The target is a MoaD/ThiS family protein from Euzebya, or possibly one domain of it: MDTPVVTVKLFAALRDAAGTGEVSVAAPTTLPTLLQELSERFGQRFADRLRVAAVMVDGMPTDPESERPVPAGAEVALLPPFAGG

The starting design is a 93-residue minibinder: MSLEEKLIELLRKAFKELGLSEKLLEKAIEIIKKQGIKLTDKDIKVNMRIEKASPKLIDLIIAIDAGGYSYRFVIEYDKKGEVDRSANYVVPQ

Predicted structure:
């Protein structure tokens, strides 16, 4: 297992906007840094969807503004909102 | 009727209302059972919608409210009706 990255899984509209269901970002990171990098990488439509996405780190719902380190080998999942929207 | 049977009937009703096949329902039930939802009383609510983000996939979004929690699932089915992948988590209601 290569571990110098965080794996990000993209679902639903984020998957469609990025053109892929999975990307890697440099590790270690934090969620604000990771989300900003993805917004810059994939553009405004992705960024708009990202504002309402549910964020999970290693299967745990996590505050997208958390400054806790996300280490190499972690998996971040970005899920659609469960209220329509 | 057991709580599990009630949940399955609610899921079946929701799938039928959305026009989703029994094959897709069976796959969803398998995923939901594997995750393990704590069913503590008969106050079970199922909310479900299709998010059509791609012509290649069906994105089914499920919220099961039970016991003060909301169990959330995203299931992405391919065009053959197989599960491409899924994710889930739980939050307080």
């Amino acid at each position: 297992m290569d571990t110098p990255v965080v794996t990000v899984k993209l679902f639903a509209a984020l998957r469609d906007a990025a053109g892929t269901g999975e990307v890697s970002v440099a590790a270690p990171t934090t969620l604000p840094t990771l989300l900003q990098e993805l917004s810059e990488r994939f553009g405004q439509r992705f960024a708009d969807r990202l504002r309402v996405a549910a964020v999970m780190v290693d299967g745990m719902p996590t505050d997208p503004e958390s400054e806790r380190p996300v280490p190499a080998g972690a998996e971040v999942a970005l899920l659609p909102p469960f209220a329509g929207g | 009727m057991s709580l599990e049977e009630k949940l399955i009937e609610l899921l079946r009703k929701a799938f039928k209302e959305l026009g989703l096949s029994e094959k897709l329902l069976e796959k969803a039930i398998e995923i939901i059972k594997k995750q393990g939802i704590k069913l503590t009383d008969k106050d079970i609510k199922v909310n479900m919608r299709i998010e059509k983000a791609s012509p290649k996939l069906i994105d089914l979004i499920i919220a099961i409210d039970a016991g003060g929690y909301s169990y959330r699932f995203v299931i992405e089915y391919d065009k053959k009706g197989e599960v491409d992948r899924s994710a889930n988590y739980v939050v307080p209601q």

At the site, the target's Phe11, Met56, Pro61, Leu79, Pro80 and Phe82 form a hydrophobic surface, with Ala12, Ala13 and the charged Arg15 alongside. The binder covers it with four strands. Its Ile61, Val74, Ala87, Tyr89 and Val91 meet the hydrophobic part, its Glu76 and Asp84 form salt bridges with target Arg15, and its Arg49 and Arg85 hydrogen-bond to the target's backbone.

All structures and outcomes here are computed predictions, untested by experiment. Each trial makes replacements in the best binder so far, the incumbent, and is compared with it.

Trial 1 makes A63F/N88R, and the modelled interaction gets much weaker. Binder Ala63, on the second strand, only grazes target Phe82, as Asn88 on the fourth does target Met56. The variant cannot be placed reliably on the target. Both new side chains are much larger, so crowding is plausible, but either could be responsible.

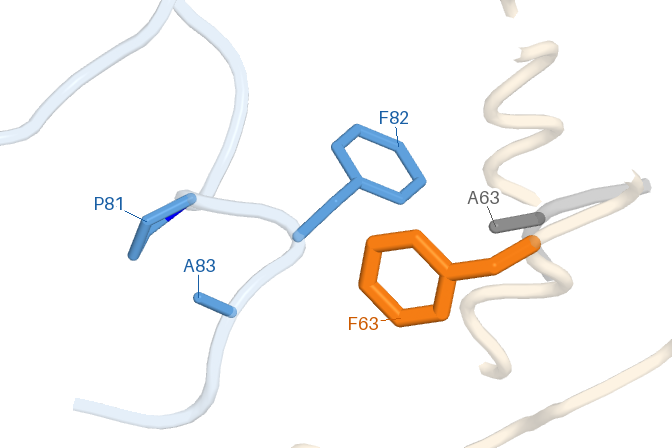
A63F, overlaid on the earlier pose near target Pro81, Phe82 and Ala83, with the old side chain gray, the new one orange and target residues blue. In every panel, a dashed line is a polar contact in that particular model; the discussion ignores those that don't recur across predictions.

With A87V/Q93N, trial 2 gives a far better predicted binder. On the fourth strand, Val87 keeps the alanine's contacts with target Phe11 and Leu79 and also reaches Met56. Elsewhere, binder Ala53 gains a backbone-to-backbone hydrogen bond with target Asp16, Glu51 meets target Ala12, and Asp59 takes over from Glu76 in bonding to the Ala12 backbone. Since binder residue 93 makes no lasting contact in either form, fuller hydrophobic packing by the valine is the likelier cause, though it is not isolated. Both replacements enter the incumbent.

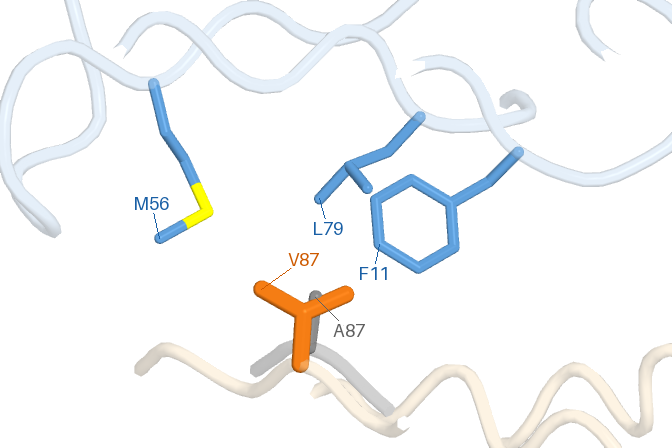
A87V with target Phe11, Met56 and Leu79.

Trial 3, A63G/E76M, comes out far behind in the prediction. Binder Glu76, on the third strand, lies against target Phe11 and pairs with Arg15. Methionine cannot form that salt bridge, and glycine at 63 may loosen the second strand. No dependable complex emerges to distinguish these explanations.

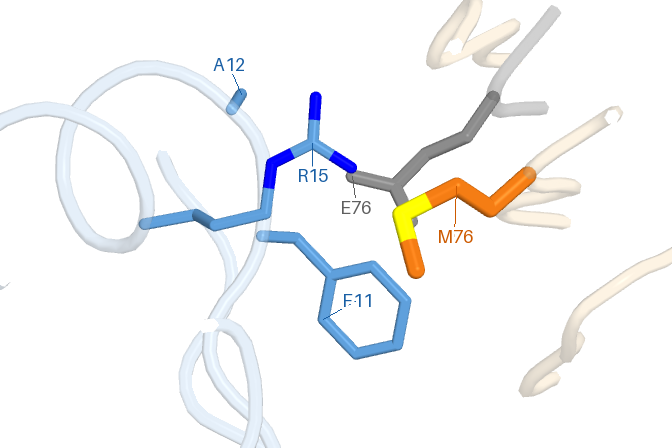
E76M with target Phe11, Ala12 and Arg15.

In trial 4, F73H/D84H, predicted binding is sharply reduced and the binder's position becomes uncertain. Binder Asp84 gives up the charge that pairs with target Arg15. Binder Phe73 hardly reaches target Phe82, so if its replacement matters, it may be through the binder's own fold.

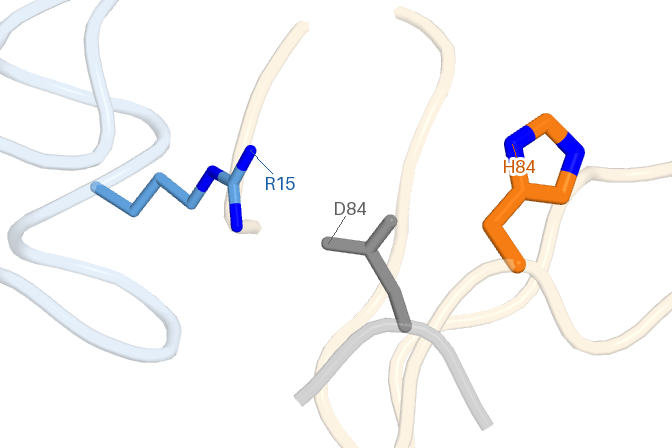
D84H, overlaid on the earlier pose, beside target Arg15.

F73E/E76Q, in trial 5, is far inferior by the score and yields no trustworthy arrangement. Glutamine keeps the shape of binder Glu76 but lacks the charge that suits target Arg15. On the same strand, Phe73 trades a hydrophobic ring for a carboxylate, which could be disruptive by itself.

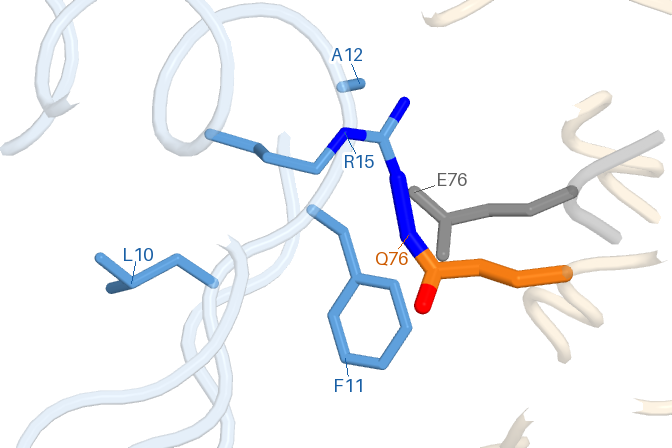
E76Q with target Leu10, Phe11, Ala12 and Arg15.

Trial 6 tries G36D/R49D, and predicted binding is essentially unchanged. Binder position 36 is in a loop with no stable target contact before or after. On the first strand, Asp49 loses the hydrogen bond that the arginine makes to the backbone of target Pro81, which suggests that this bond is dispensable. The incumbent stays.

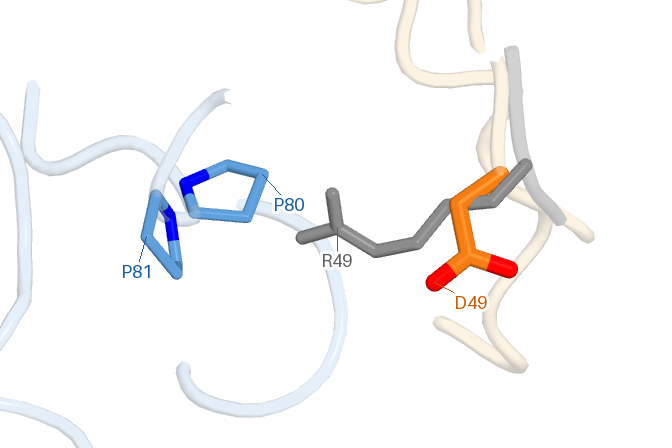
R49D with target Pro80 and Pro81.

The modelled interaction weakens greatly with E76I/R85S in trial 7, and the complex is left undefined. Binder Arg85, on the fourth strand, lies against target Phe11 and Gly21 and hydrogen-bonds to the backbone of Leu10 and Gly21. Serine would relieve its closeness to the like-charged target Arg15, but is probably too short for those bonds. Isoleucine at 76 also removes a salt bridge to Arg15.

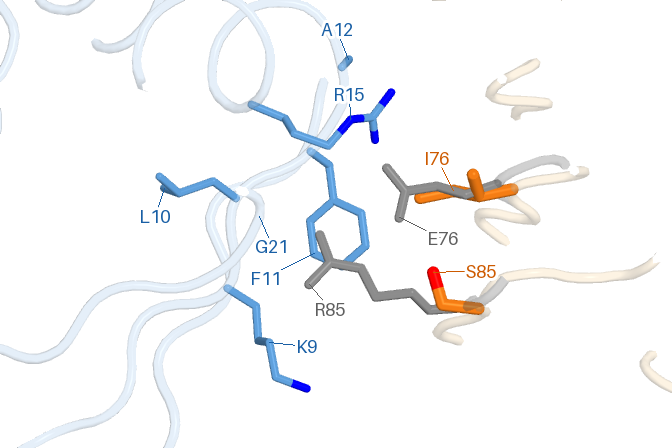
R85S and E76I with target Lys9, Leu10, Phe11, Ala12, Arg15 and Gly21.

Trial 8, K42V/D59E, produces a much poorer predicted binder with no settled placement. Binder Lys42 is a loop residue without a lasting target contact, whereas Asp59, on the second strand, sits against target Ala12 and bonds to its backbone. Glutamate keeps the charge, so its extra length may spoil a close fit, although an effect of Val42 cannot be excluded.

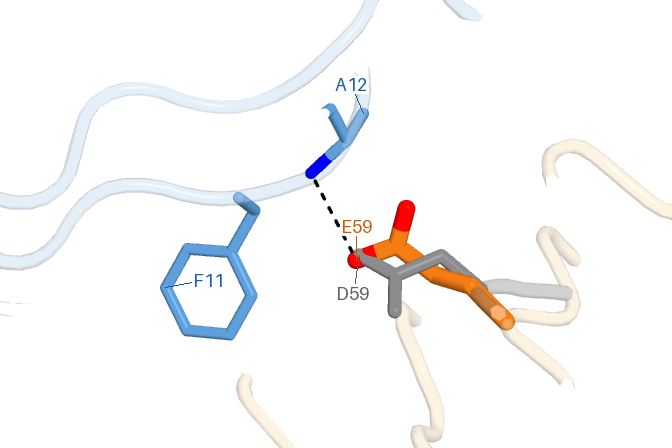
D59E with target Phe11 and Ala12.

Trial 9 combines E76L/V91F and falls far behind in the prediction, without a credible bound structure. Leucine is another uncharged substitute for binder Glu76 opposite target Arg15. Binder Val91 rests on target Pro61, where an aromatic ring could stack in principle but may not have room.

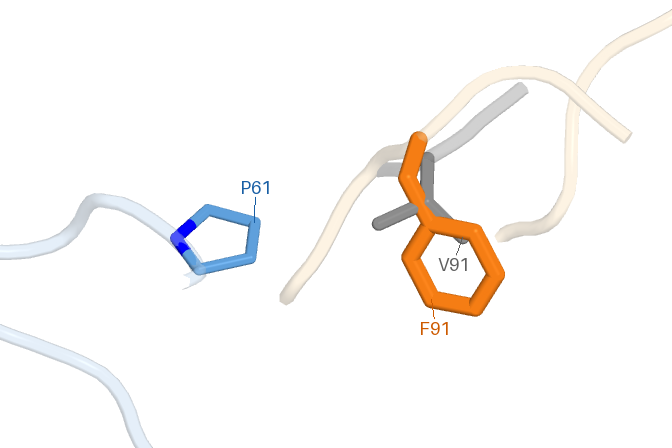
V91F, overlaid on the earlier pose, beside target Pro61.

L57Y/I62V, both on the second strand, make trial 10 inferior by the score. Binder Leu57 only brushes target Arg15, while Tyr57 lies against it and hydrogen-bonds to it. Binder residue 62 stays marginal to target Phe82. Nearby contacts rearrange: binder Ala53 meets target Ala13, Ser54 meets Asp16, and Glu76 regains its bond to Ala12, but Glu51 leaves Ala12 and Ala53 loses its backbone bond with Asp16. The tyrosine's gain may come at the expense of the first strand's fit.

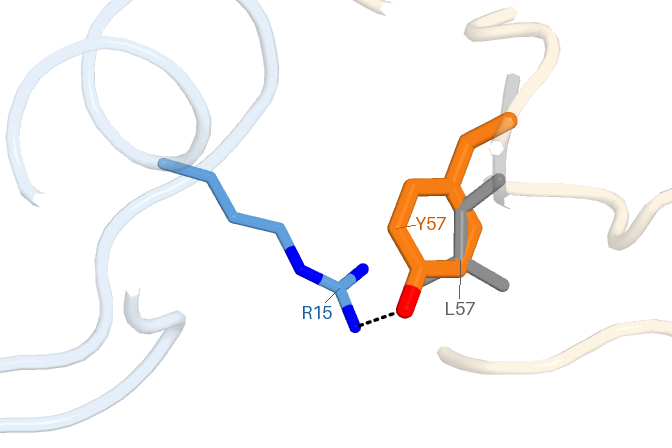
L57Y with target Arg15.

For trial 11 the replacements are E51V/A63Y, and predicted binding drops steeply. Binder Glu51, on the first strand, touches target Ala12 and hydrogen-bonds to the backbone of Ala13, which a valine side chain cannot do. Tyrosine again brings a large ring to binder position 63, near target Phe82. The model finds no firm placement, leaving the cause open.

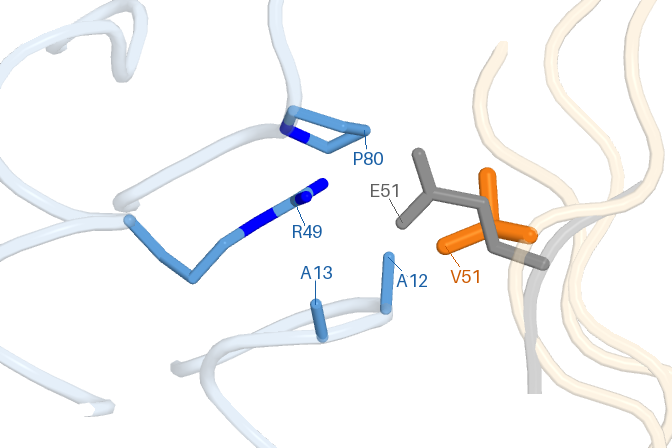
E51V, overlaid on the earlier pose, with target Ala12, Ala13, Arg49 and Pro80.

Trial 12, K52V/A53M, makes the modelled interaction much weaker. Binder Lys52 lies against target Asp16, while Val52 meets Ala12 instead. Met53 has no steady contact, forfeiting both the alanine's contact with target Ala12 and its backbone bond with Asp16. Binder Glu51 gains a contact with target Pro80 but loses its bond to Ala13, and Val91 leaves target Pro61. Although binder Glu76 recovers its bond to Ala12, the first strand appears to have shifted, perhaps because methionine is too bulky for so close an approach.

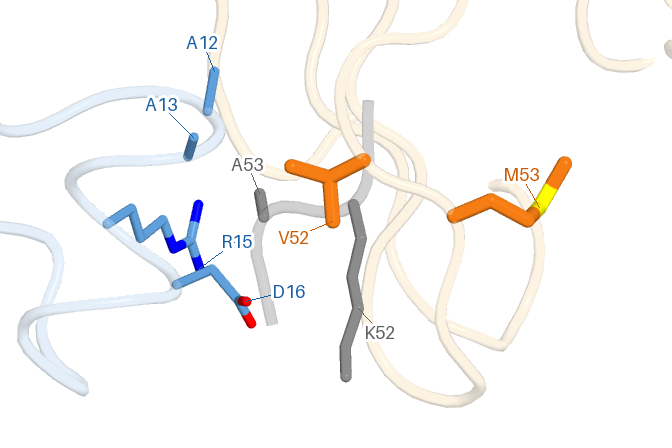
K52V and A53M with target Ala12, Ala13, Arg15 and Asp16.

E51L/A53M leaves trial 13 far behind in the prediction, this time with no reliable complex. Leucine cannot supply binder Glu51's side-chain bond to target Ala13, and methionine again enlarges position 53 where the two backbones meet. Met53 is shared with the previous trial, which makes it a suspect without isolating it.

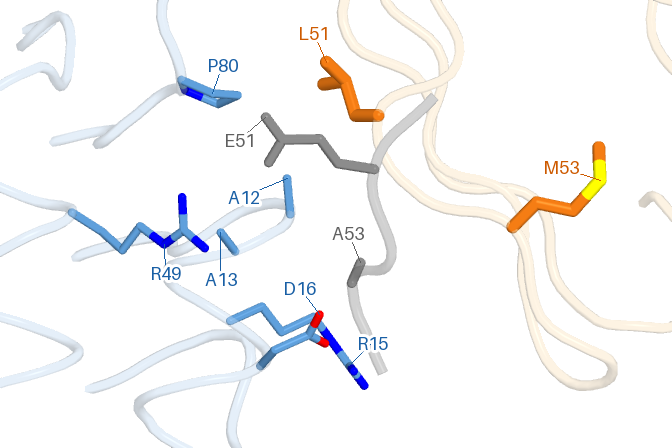
E51L and A53M with target Ala12, Ala13, Arg15, Asp16, Arg49 and Pro80.

Trial 14 introduces K52R/Y89R and is a far poorer predicted binder, of uncertain orientation. Arginine preserves the charge of binder Lys52 beside target Asp16. The more drastic change is on the fourth strand, where Tyr89 spans target Met56, Pro61, Leu79 and Phe82. A charged group probably suits this hydrophobic surface much less well than the ring does.

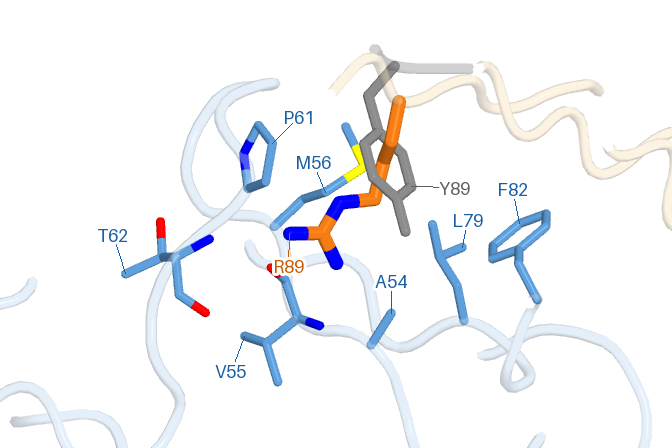
Y89R, overlaid on the earlier pose, with target Ala54, Val55, Met56, Pro61, Thr62, Leu79 and Phe82.

With R49Y/D84N in trial 15, predicted binding is improved. Binder Tyr49 retains the hydrogen bond to the backbone of target Pro81, while Asn84 gives up the salt bridge and only skims target Arg15. Binder Glu51 gains packing against target Ala13, and Glu76 loses its contact with target Phe11. These contacts do not readily explain the improvement, but they suggest that the salt bridge from 84 is expendable and was not the whole problem in trial 4. Both replacements are carried forward.

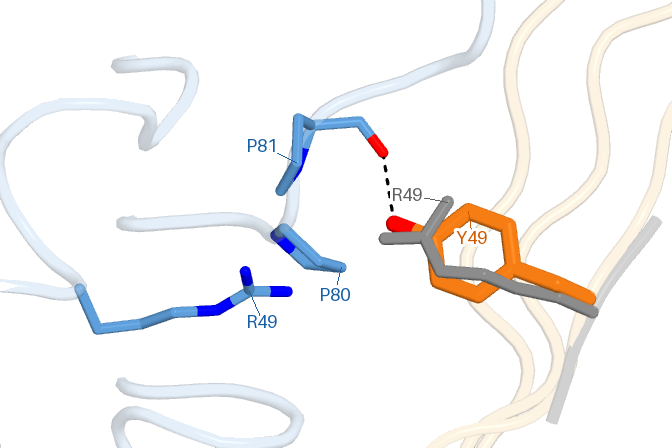
R49Y with target Arg49, Pro80 and Pro81.

Trial 16, I61L/F73Q, is far inferior by the score, and its binding mode is unresolved. Binder Ile61, on the second strand, fits against target Pro80 and Phe82. Leucine is similarly hydrophobic but branches differently and favors strands less. Binder Phe73 has now been replaced by histidine, glutamate and glutamine, always alongside another change and always with a large predicted loss, consistent with a structural role for its hydrophobic ring.

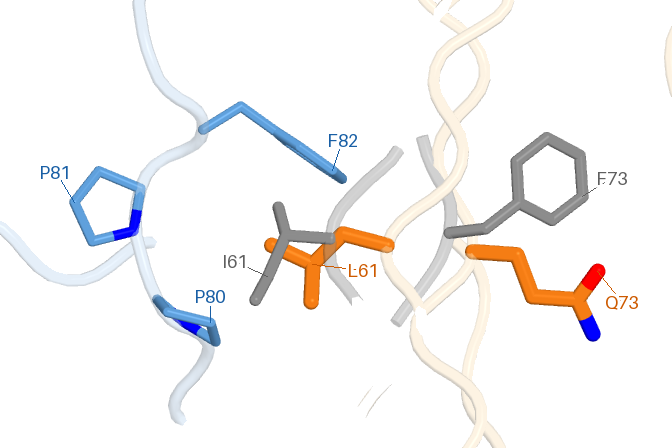
I61L and F73Q with target Pro80, Pro81 and Phe82.

N47H/K56D comes out ahead in the prediction in trial 17. On the first strand, binder Asn47 scarcely reaches target Ala83, whereas His47 rests against it. Binder position 56, in a loop, makes no persistent contact as lysine or aspartate. The ring's added packing near the target's tail is a plausible cause, though the change in charge could contribute. This variant becomes the incumbent.

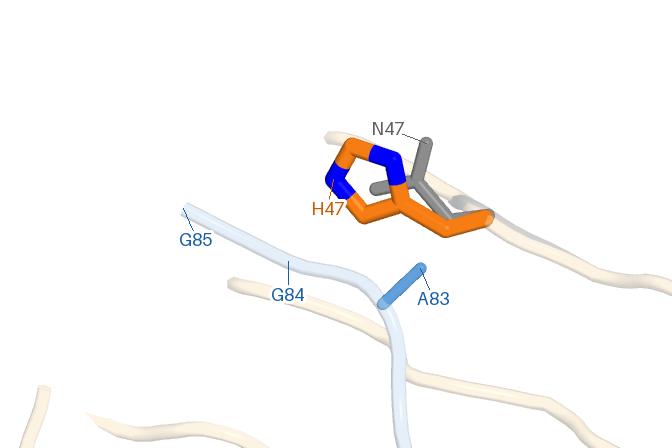
N47H with target Ala83, Gly84 and Gly85.

In trial 18, E51T/A53T, the modelled interaction gets much weaker. The incumbent's Glu51 touches target Ala12 and Ala13, bonds to the Ala13 backbone and forms a salt bridge with target Arg49. The shorter, neutral Thr51 keeps only the Ala12 contact. Thr53 still meets target Ala12 and Arg15 but lacks the backbone bond with Asp16. Binder Lys52 also leaves target Asp16, and Glu76 loses its contact and salt bridge with target Arg15. Small changes on the first strand thus seem to unsettle the surrounding polar network.

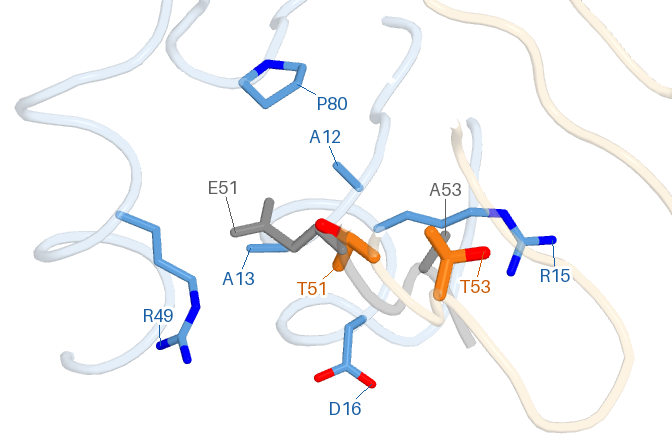
E51T and A53T with target Ala12, Ala13, Arg15, Asp16, Arg49 and Pro80.

The best design overall is that of trial 17, which carries N47H/R49Y/K56D/D84N/A87V/Q93N, has a confidently modelled interface and is a far better predicted binder than the start: MSLEEKLIELLRKAFKELGLSEKLLEKAIEIIKKQGIKLTDKDIKVHMYIEKASPDLIDLIIAIDAGGYSYRFVIEYDKKGEVNRSVNYVVPN

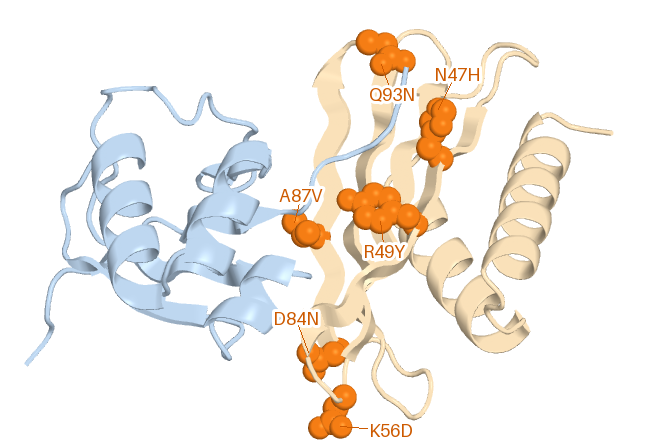
The final complex, with the target pale blue, the binder pale orange and side chains that differ from the start as orange spheres.

Although paired replacements leave individual contributions uncertain, the predictions favor a binder that covers the target's hydrophobic surface closely. That means valine at 87 against target Phe11, Met56 and Leu79, an aromatic Tyr89 across Met56, Pro61, Leu79 and Phe82, and branched aliphatic side chains at Ile61, Val74 and Val91. Toward the target's tail, they favor binder His47 against Ala83 and Tyr49 bonding to Pro81, with Ala63 kept beside Phe82.

On the polar side, the favored binder keeps Glu76 for target Arg15, Glu51 for target Ala13 and Arg49, Asp59 for the Ala12 backbone, and Arg85 for the backbone of Leu10 and Gly21. A small Ala53 appears to let the binder's backbone bond with target Asp16, with Lys52 alongside, while position 84 needs no charge. The predictions argue against uncharged residues at binder positions 51 and 76, larger ones at 53, 59 and 91, rings or glycine at 63, polar ones at 73 and a positive charge at 89.